Interviewer: The target is a DUF4403 domain-containing protein from Pseudomonadota. What is its site like?

Designer: It combines strands and loops, with hydrophobic patches among charged residues. All structures and binding outcomes here are computed, not measured.

Interviewer: The target sequence is: MLARSLVAAALLAATLAAPAAAQSTVTLDASAGVSPLVEGQINGQPVRLEVELRMFDALALSNAAAERLRVRRLPLAALRVGVEGSDAAIRGRVARPRFHIAGQPARAFAGIFPAPVSARADGVIGPGALPQSIITVVLREEPEGARDIVFALADPDIWEAEAQVGGQTLRVFFTLAREASVFNRPAARLFDSDGQIEAHGDLVEAPIALGLNTLMQPVRTELRVQGLPLAPAFARTNAPLLGATEPDAFVVSAETEAPPPSVTLGRAAFSQCAWLRVDRRARTLTLRCAL

The starting 93-residue minibinder is: MTEEEKIIKELIKLAKFAGKKMKKLKKMKNKKENLKKIRKELAKFVDKLELSDELKEDYKALILSKGGEPRGDGTVYIYLPNEKGKPVPLAYE

Modelled complex:
Amino acid sequence: MLARSLVAAALLAATLAAPAAAQSTVTLDASAGVSPLVEGQINGQPVRLEVELRMFDALALSNAAAERLRVRRLPLAALRVGVEGSDAAIRGRVARPRFHIAGQPARAFAGIFPAPVSARADGVIGPGALPQSIITVVLREEPEGARDIVFALADPDIWEAEAQVGGQTLRVFFTLAREASVFNRPAARLFDSDGQIEAHGDLVEAPIALGLNTLMQPVRTELRVQGLPLAPAFARTNAPLLGATEPDAFVVSAETEAPPPSVTLGRAAFSQCAWLRVDRRARTLTLRCAL
Amino acid sequence: MTEEEKIIKELIKLAKFAGKKMKKLKKMKNKKENLKKIRKELAKFVDKLELSDELKEDYKALILSKGGEPRGDGTVYIYLPNEKGKPVPLAYE
């Protein structure tokens, strides 16, 4: 009886102590100072995608790319992409392709647009659409004295965090498409009212979405996010999308609330960082930085 | 009737049902909470349509996506035309 009980307990302990499944990984190379590219396949055809950290867990493809890749659009479904402060929008179609990145299968929604969405790739992918559990973006060699700066992610498929900025809780996003960090309009109003940012110089043209630009207001600031400097910085304005085809206006059926205050960190905020890593299982975004 | 035409007819039923629900939503208090309820109703309605299982999965995923909440400085808005050709939103961000 005791010998059988000890054997049963040992077997149960072994099964309960089974190691956690290994996490799949991908490493993206951003060491050239531009957004990384990733290679994959859609319907057996090679595709090159620019990784945009600010983008949803989705893809964006041109009509030409979707045709070559034989991506089937969802019947009747259409989409509209707009930006804060503008009634102009980008119209497209919707698909839900299956694809592979580094030999691993994935599926995500894709927007299909009439014009190219990237100058360097067939399309754009949000990192939440990548199939891997750990995503590392390499920026440079590790500096002396580097340490981890950790952001908690409420949703690991959307690289959005919350952090203290200037005594306020802000939503924090990340991009490699732009040097400057950007305050959305609510954040800009908040920090302008207490003098923590100050407009300077003329409006500048900067990238915003899908290969398009808008005008933004440069601001002086000493603000930081967990020690990361936000200067150089811009504030969003109500300027329209530049170079967009203006779509027909249409009625939005649900109430759209003003967005909460946010800041999107640009490349300059990471100038002293070796890498950025998201671990979906841990729900963290980690920057390895010497500040 | 072609297979594509059959699919379009079913999706027009979805657009009509969604249009009625969204029209009611405009008059409701607690629009965010009620929108979540309506999206669940739309997803159940998709299951009743004469569509392939794959299309049902795709349209349900679209309707139930996280795309109804503001995300900083941009919006994404996905829609179907109704029986009169006017857009009826299924999801937005």

Is a candidate with L11W and K26M worth synthesizing for tighter binding?

Designer: No, it is predicted to bind worse. In the binder's first helix, W11 trades target P75 for L76. M26 reaches target F250, which binder Y77 loses, so the new hydrophobic contacts may just displace existing ones.

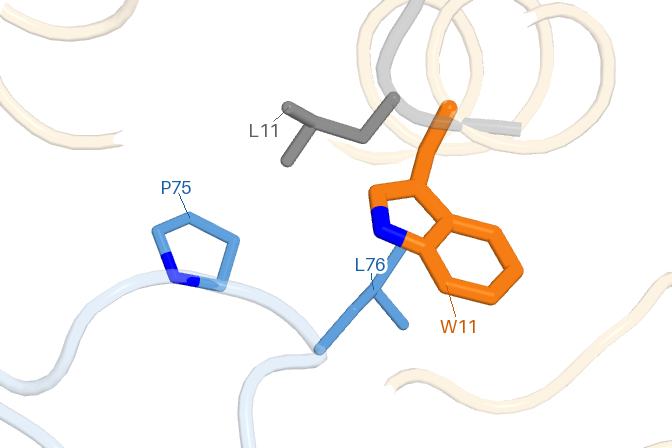
L11W near target P75 and L76, with the old side chain gray, the new orange and target residues blue. Each close-up shows one of several predicted models, with close polar atoms joined by dashes; the discussion ignores those that don't recur across predictions.

Interviewer: Imagine the template, our running best, with G74L, T75D and L80F. How would affinity compare?

Designer: Predicted affinity is comparable, so the start remains the template. In the binder's first strand, L74 gains packing against target V81, A209 and L210, while positions 75 and 80 keep their contacts. Binder Y77 leaves target F250, possibly offsetting that gain.

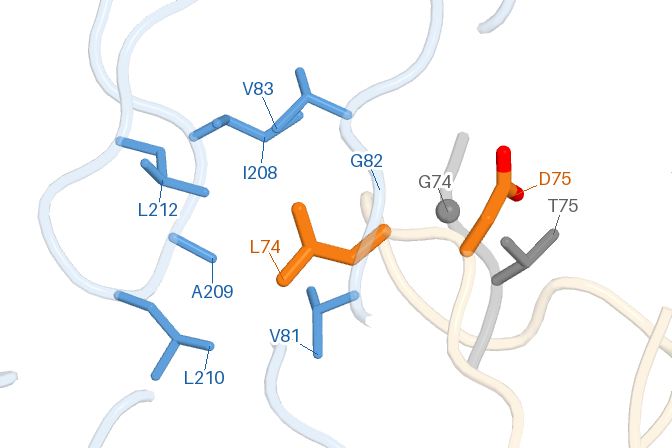
G74L and T75D near target V81, G82, A209 and L210.

Interviewer: Is the binder improved by K31E and D58L?

Designer: It appears not; modelled binding is far worse. Binder position 31 loses its salt bridge to target E255. In the third helix, leucine preserves packing but cannot pair with target R96 and R107 as aspartate does. The pose shifts, and either loss could contribute.

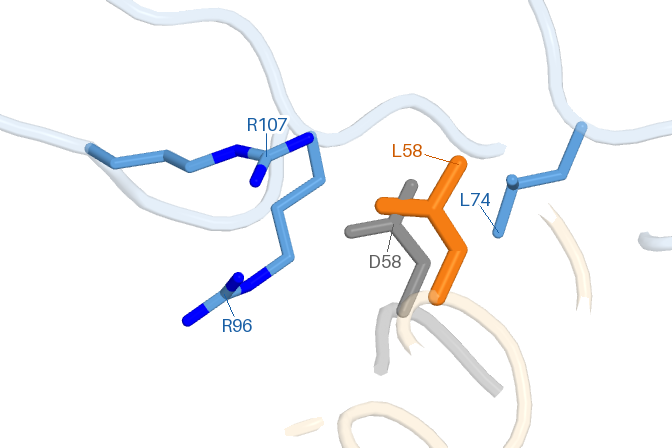
D58L near target L74, R96 and R107.

Interviewer: Would a candidate with R71I and D73K bind the target better or worse than the template?

Designer: Neither; the prediction is about the same. This binder loop gives up salt bridges to target R54 and R236. In the shifted pose, I71 meets target F56 and binder E69 pairs with target R171, perhaps compensating.

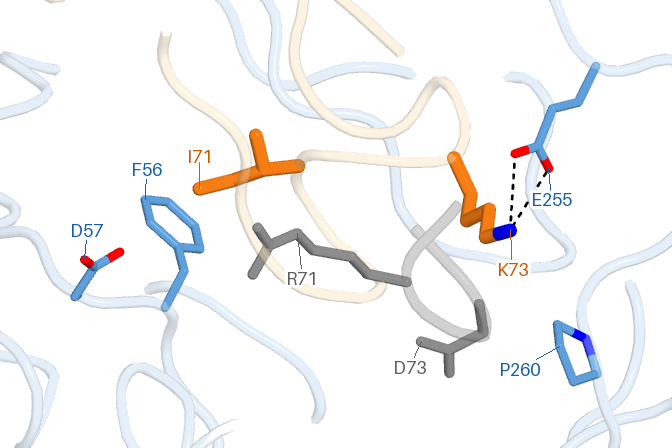
R71I and D73K near target F56 and D57, with the old binder laid onto the new pose.

Interviewer: Is a candidate with I12L, D73E and Y77I worth making?

Designer: Likely yes; it is predicted to bind better and becomes the template. L12 settles against target L76, E73 retains the bridge to target R54, and I77 keeps the backbone hydrogen bond to target R80. Binder Y59 also gains a bond to target A77. Snugger helix packing may help, though no substitution is isolated.

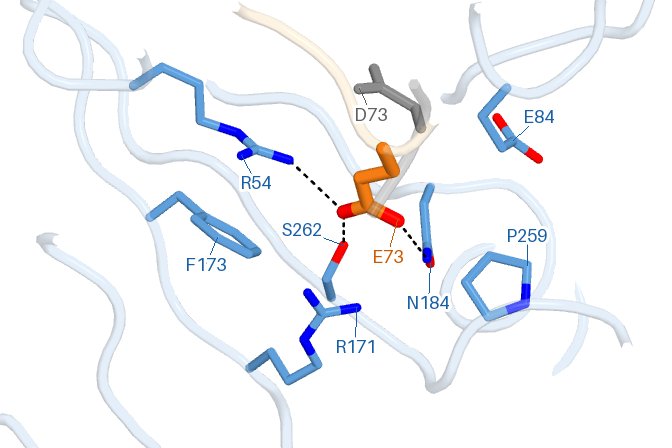
D73E near target R54, E84 and R171.

Interviewer: Suppose that template carries L12Y, Y59E and R71K. What happens to affinity?

Designer: It is expected to fall. Y12 still touches target L76, and K71 contacts target R54 and F56. But E59 loses tyrosine's packing and its hydrogen bonds to the target backbone at P75 and A77, plausibly the main cost.

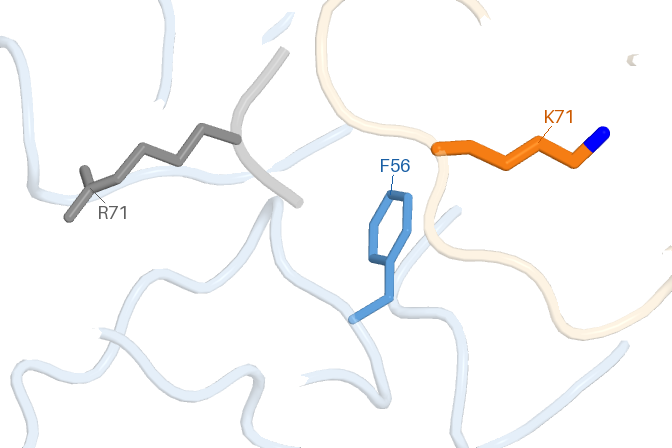
R71K near target F56, with the old binder laid onto the new pose.

Interviewer: Do I77M and P81E improve the binder?

Designer: It appears so computationally, and both carry forward. M77 keeps the same contacts, while E81 forms a backbone hydrogen bond with target L76. Replacing proline frees a backbone NH, which may extend the strand pairing.

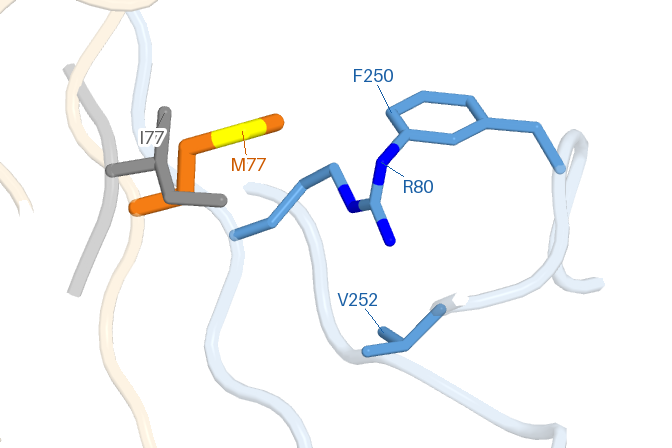
I77M near target R80, F250 and V252.

Interviewer: Would a candidate with G74Y and E93N bind the target better or worse than the template?

Designer: Better, by prediction, giving a new template. The pose shifts, and where glycine only grazes the target, tyrosine lies against its V81, I208 and A209. The binder's terminal N93 picks up target F56. Burying more hydrophobic surface may help, but the credit belongs to the pair.

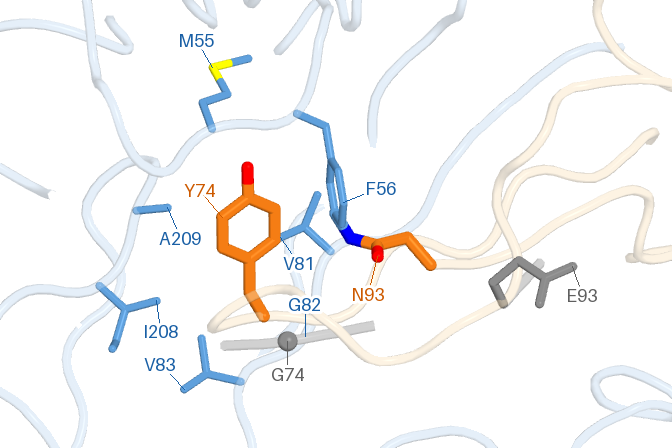
G74Y and E93N near target F56, V81, I208 and A209.

Interviewer: Is E73D with E81Y worth synthesizing?

Designer: Probably not; computed binding looks unchanged. D73 bridges to target R54 and R236 instead of R178, apparently an even trade. Y81 keeps the backbone bond to target L76, which needs no glutamate side chain.

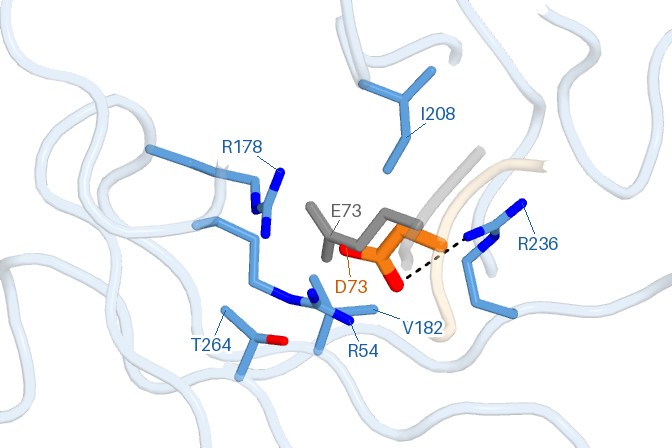
E73D near target R54, R178 and R236.

Interviewer: Picture the template with V76Y, I78P and Y92I. How does affinity compare?

Designer: Predicted affinity is higher, so all three stay. On the binder strand, Y76 meets target F56 instead of L79, while P78 remains at the fringe. I92 keeps contact with target V252. The pose shifts, and binder R71 pairs with target D57. Aromatic packing and that salt bridge may both contribute.

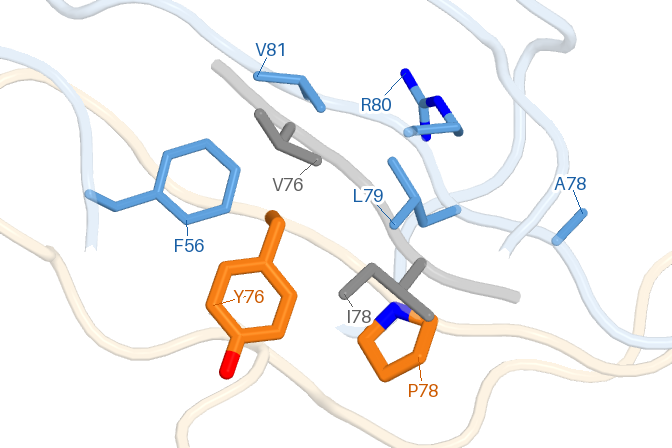
V76Y and I78P near target F56, A78 and L79.

Interviewer: Is this template improved by D58T and L62E?

Designer: It appears not; predicted binding worsens. T58 hydrogen-bonds to target R96 but forfeits both salt bridges. E62 loses target V94 and puts a charge against target F109, probably a poor match for that nonpolar patch.

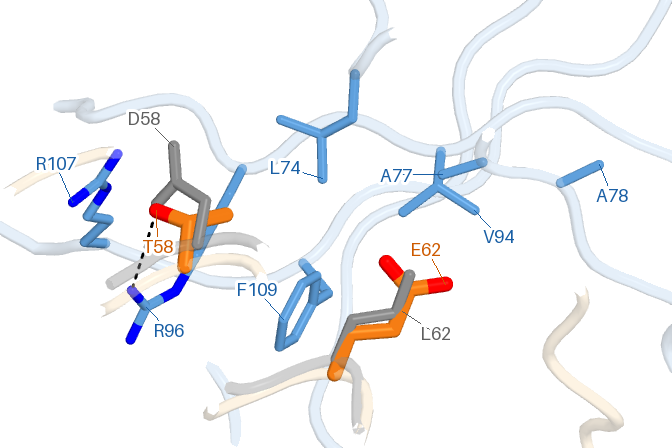
D58T and L62E near target V94, R96, R107 and F109.

Interviewer: Would a candidate with D58W, M77Q and L80W bind better or worse?

Designer: Far worse, in the prediction. W58 lies against target R96 and R107 without balancing their charge. Q77 keeps its backbone bond, and W80 moves from target A77 to L76. Extra bulk seems no replacement for the salt bridges, though the other substitutions may also hurt.

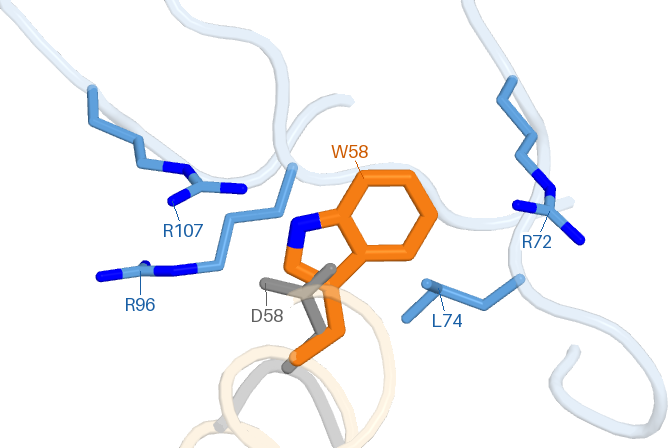
D58W near target R72, L74, R96 and R107.

Interviewer: Are Y59I, R71N and P78M worth making together?

Designer: No, expected binding is far weaker. I59 loses hold of target L74 and P75, and neutral N71 drops the bridges to target D57 and D155. M78 adds packing against target L79 and V94, apparently too little to compensate.

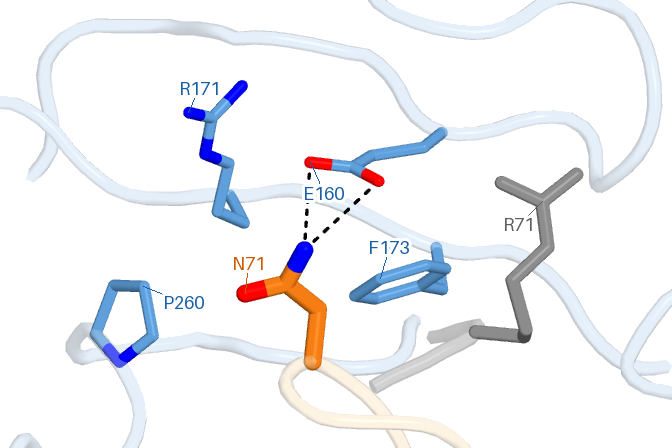
R71N near target E160, R171 and F173, with the old binder laid onto the new pose.

Interviewer: Imagine changing only E4D, E57N and E73F. Where would affinity land?

Designer: Roughly level with the template, as modelled. Binder positions 4 and 57 hardly engage the target. F73 keeps the backbone bond to target E84 and exchanges a salt bridge for wider packing, including target V83 and I208, perhaps of similar value.

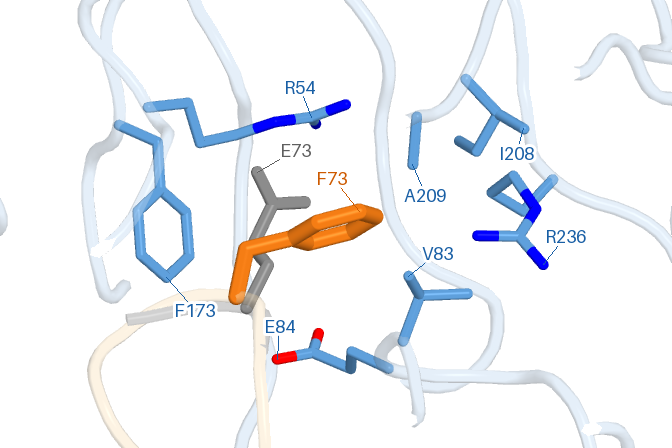
E73F near target R54, V83, F173 and I208.

Interviewer: Do E4D, E73K and Y79F improve the binder?

Designer: It appears not; predicted binding holds steady. D4 makes no lasting contact, and K73 pairs with target E84 instead of R54. F79 loses the hydrogen bond to target R91 but keeps its backbone bond and most ring packing, suggesting the hydroxyl is dispensable.

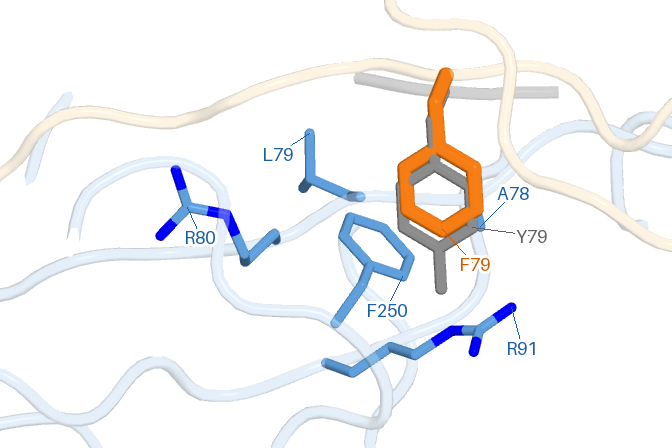
Y79F near target A78, L79, R91 and F250.

Interviewer: Which candidate is best overall?

Designer: The one carrying I12L, D73E, G74Y, V76Y, Y77M, I78P, P81E, Y92I and E93N. It is predicted to bind far better than the start, with a confidently modelled interface.

Its sequence is: MTEEEKIIKELLKLAKFAGKKMKKLKKMKNKKENLKKIRKELAKFVDKLELSDELKEDYKALILSKGGEPRGEYTYMPYLENEKGKPVPLAIN

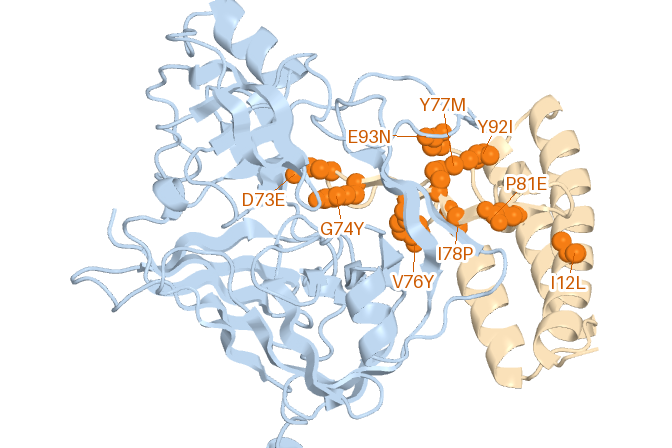
The final complex, with the target pale blue, the binder pale orange and side chains that differ from the start as orange spheres.

Interviewer: What does this target want from a binder?

Designer: The predictions favor a binder strand whose positions 75, 77, 79 and 81 pair through the backbone with target G82, R80, A78 and L76. They also favor aromatic rings at binder 74, 76 and 79, covering hydrophobic target residues such as V81, F56 and F250.

Elsewhere on the binder, they favor leucines at 11, 12 and 62 for packing, aspartate at 58 facing target R96 and R107, tyrosine at 59 reaching the target backbone, and arginine at 71 near target D57 and D155. Binder position 73 tolerates acidic, basic or aromatic side chains.

Because the substitutions come in groups, these preferences are inferences. The predictions argue against proline at binder 81, a negative charge at 62 and, most consistently, replacing D58 or Y59.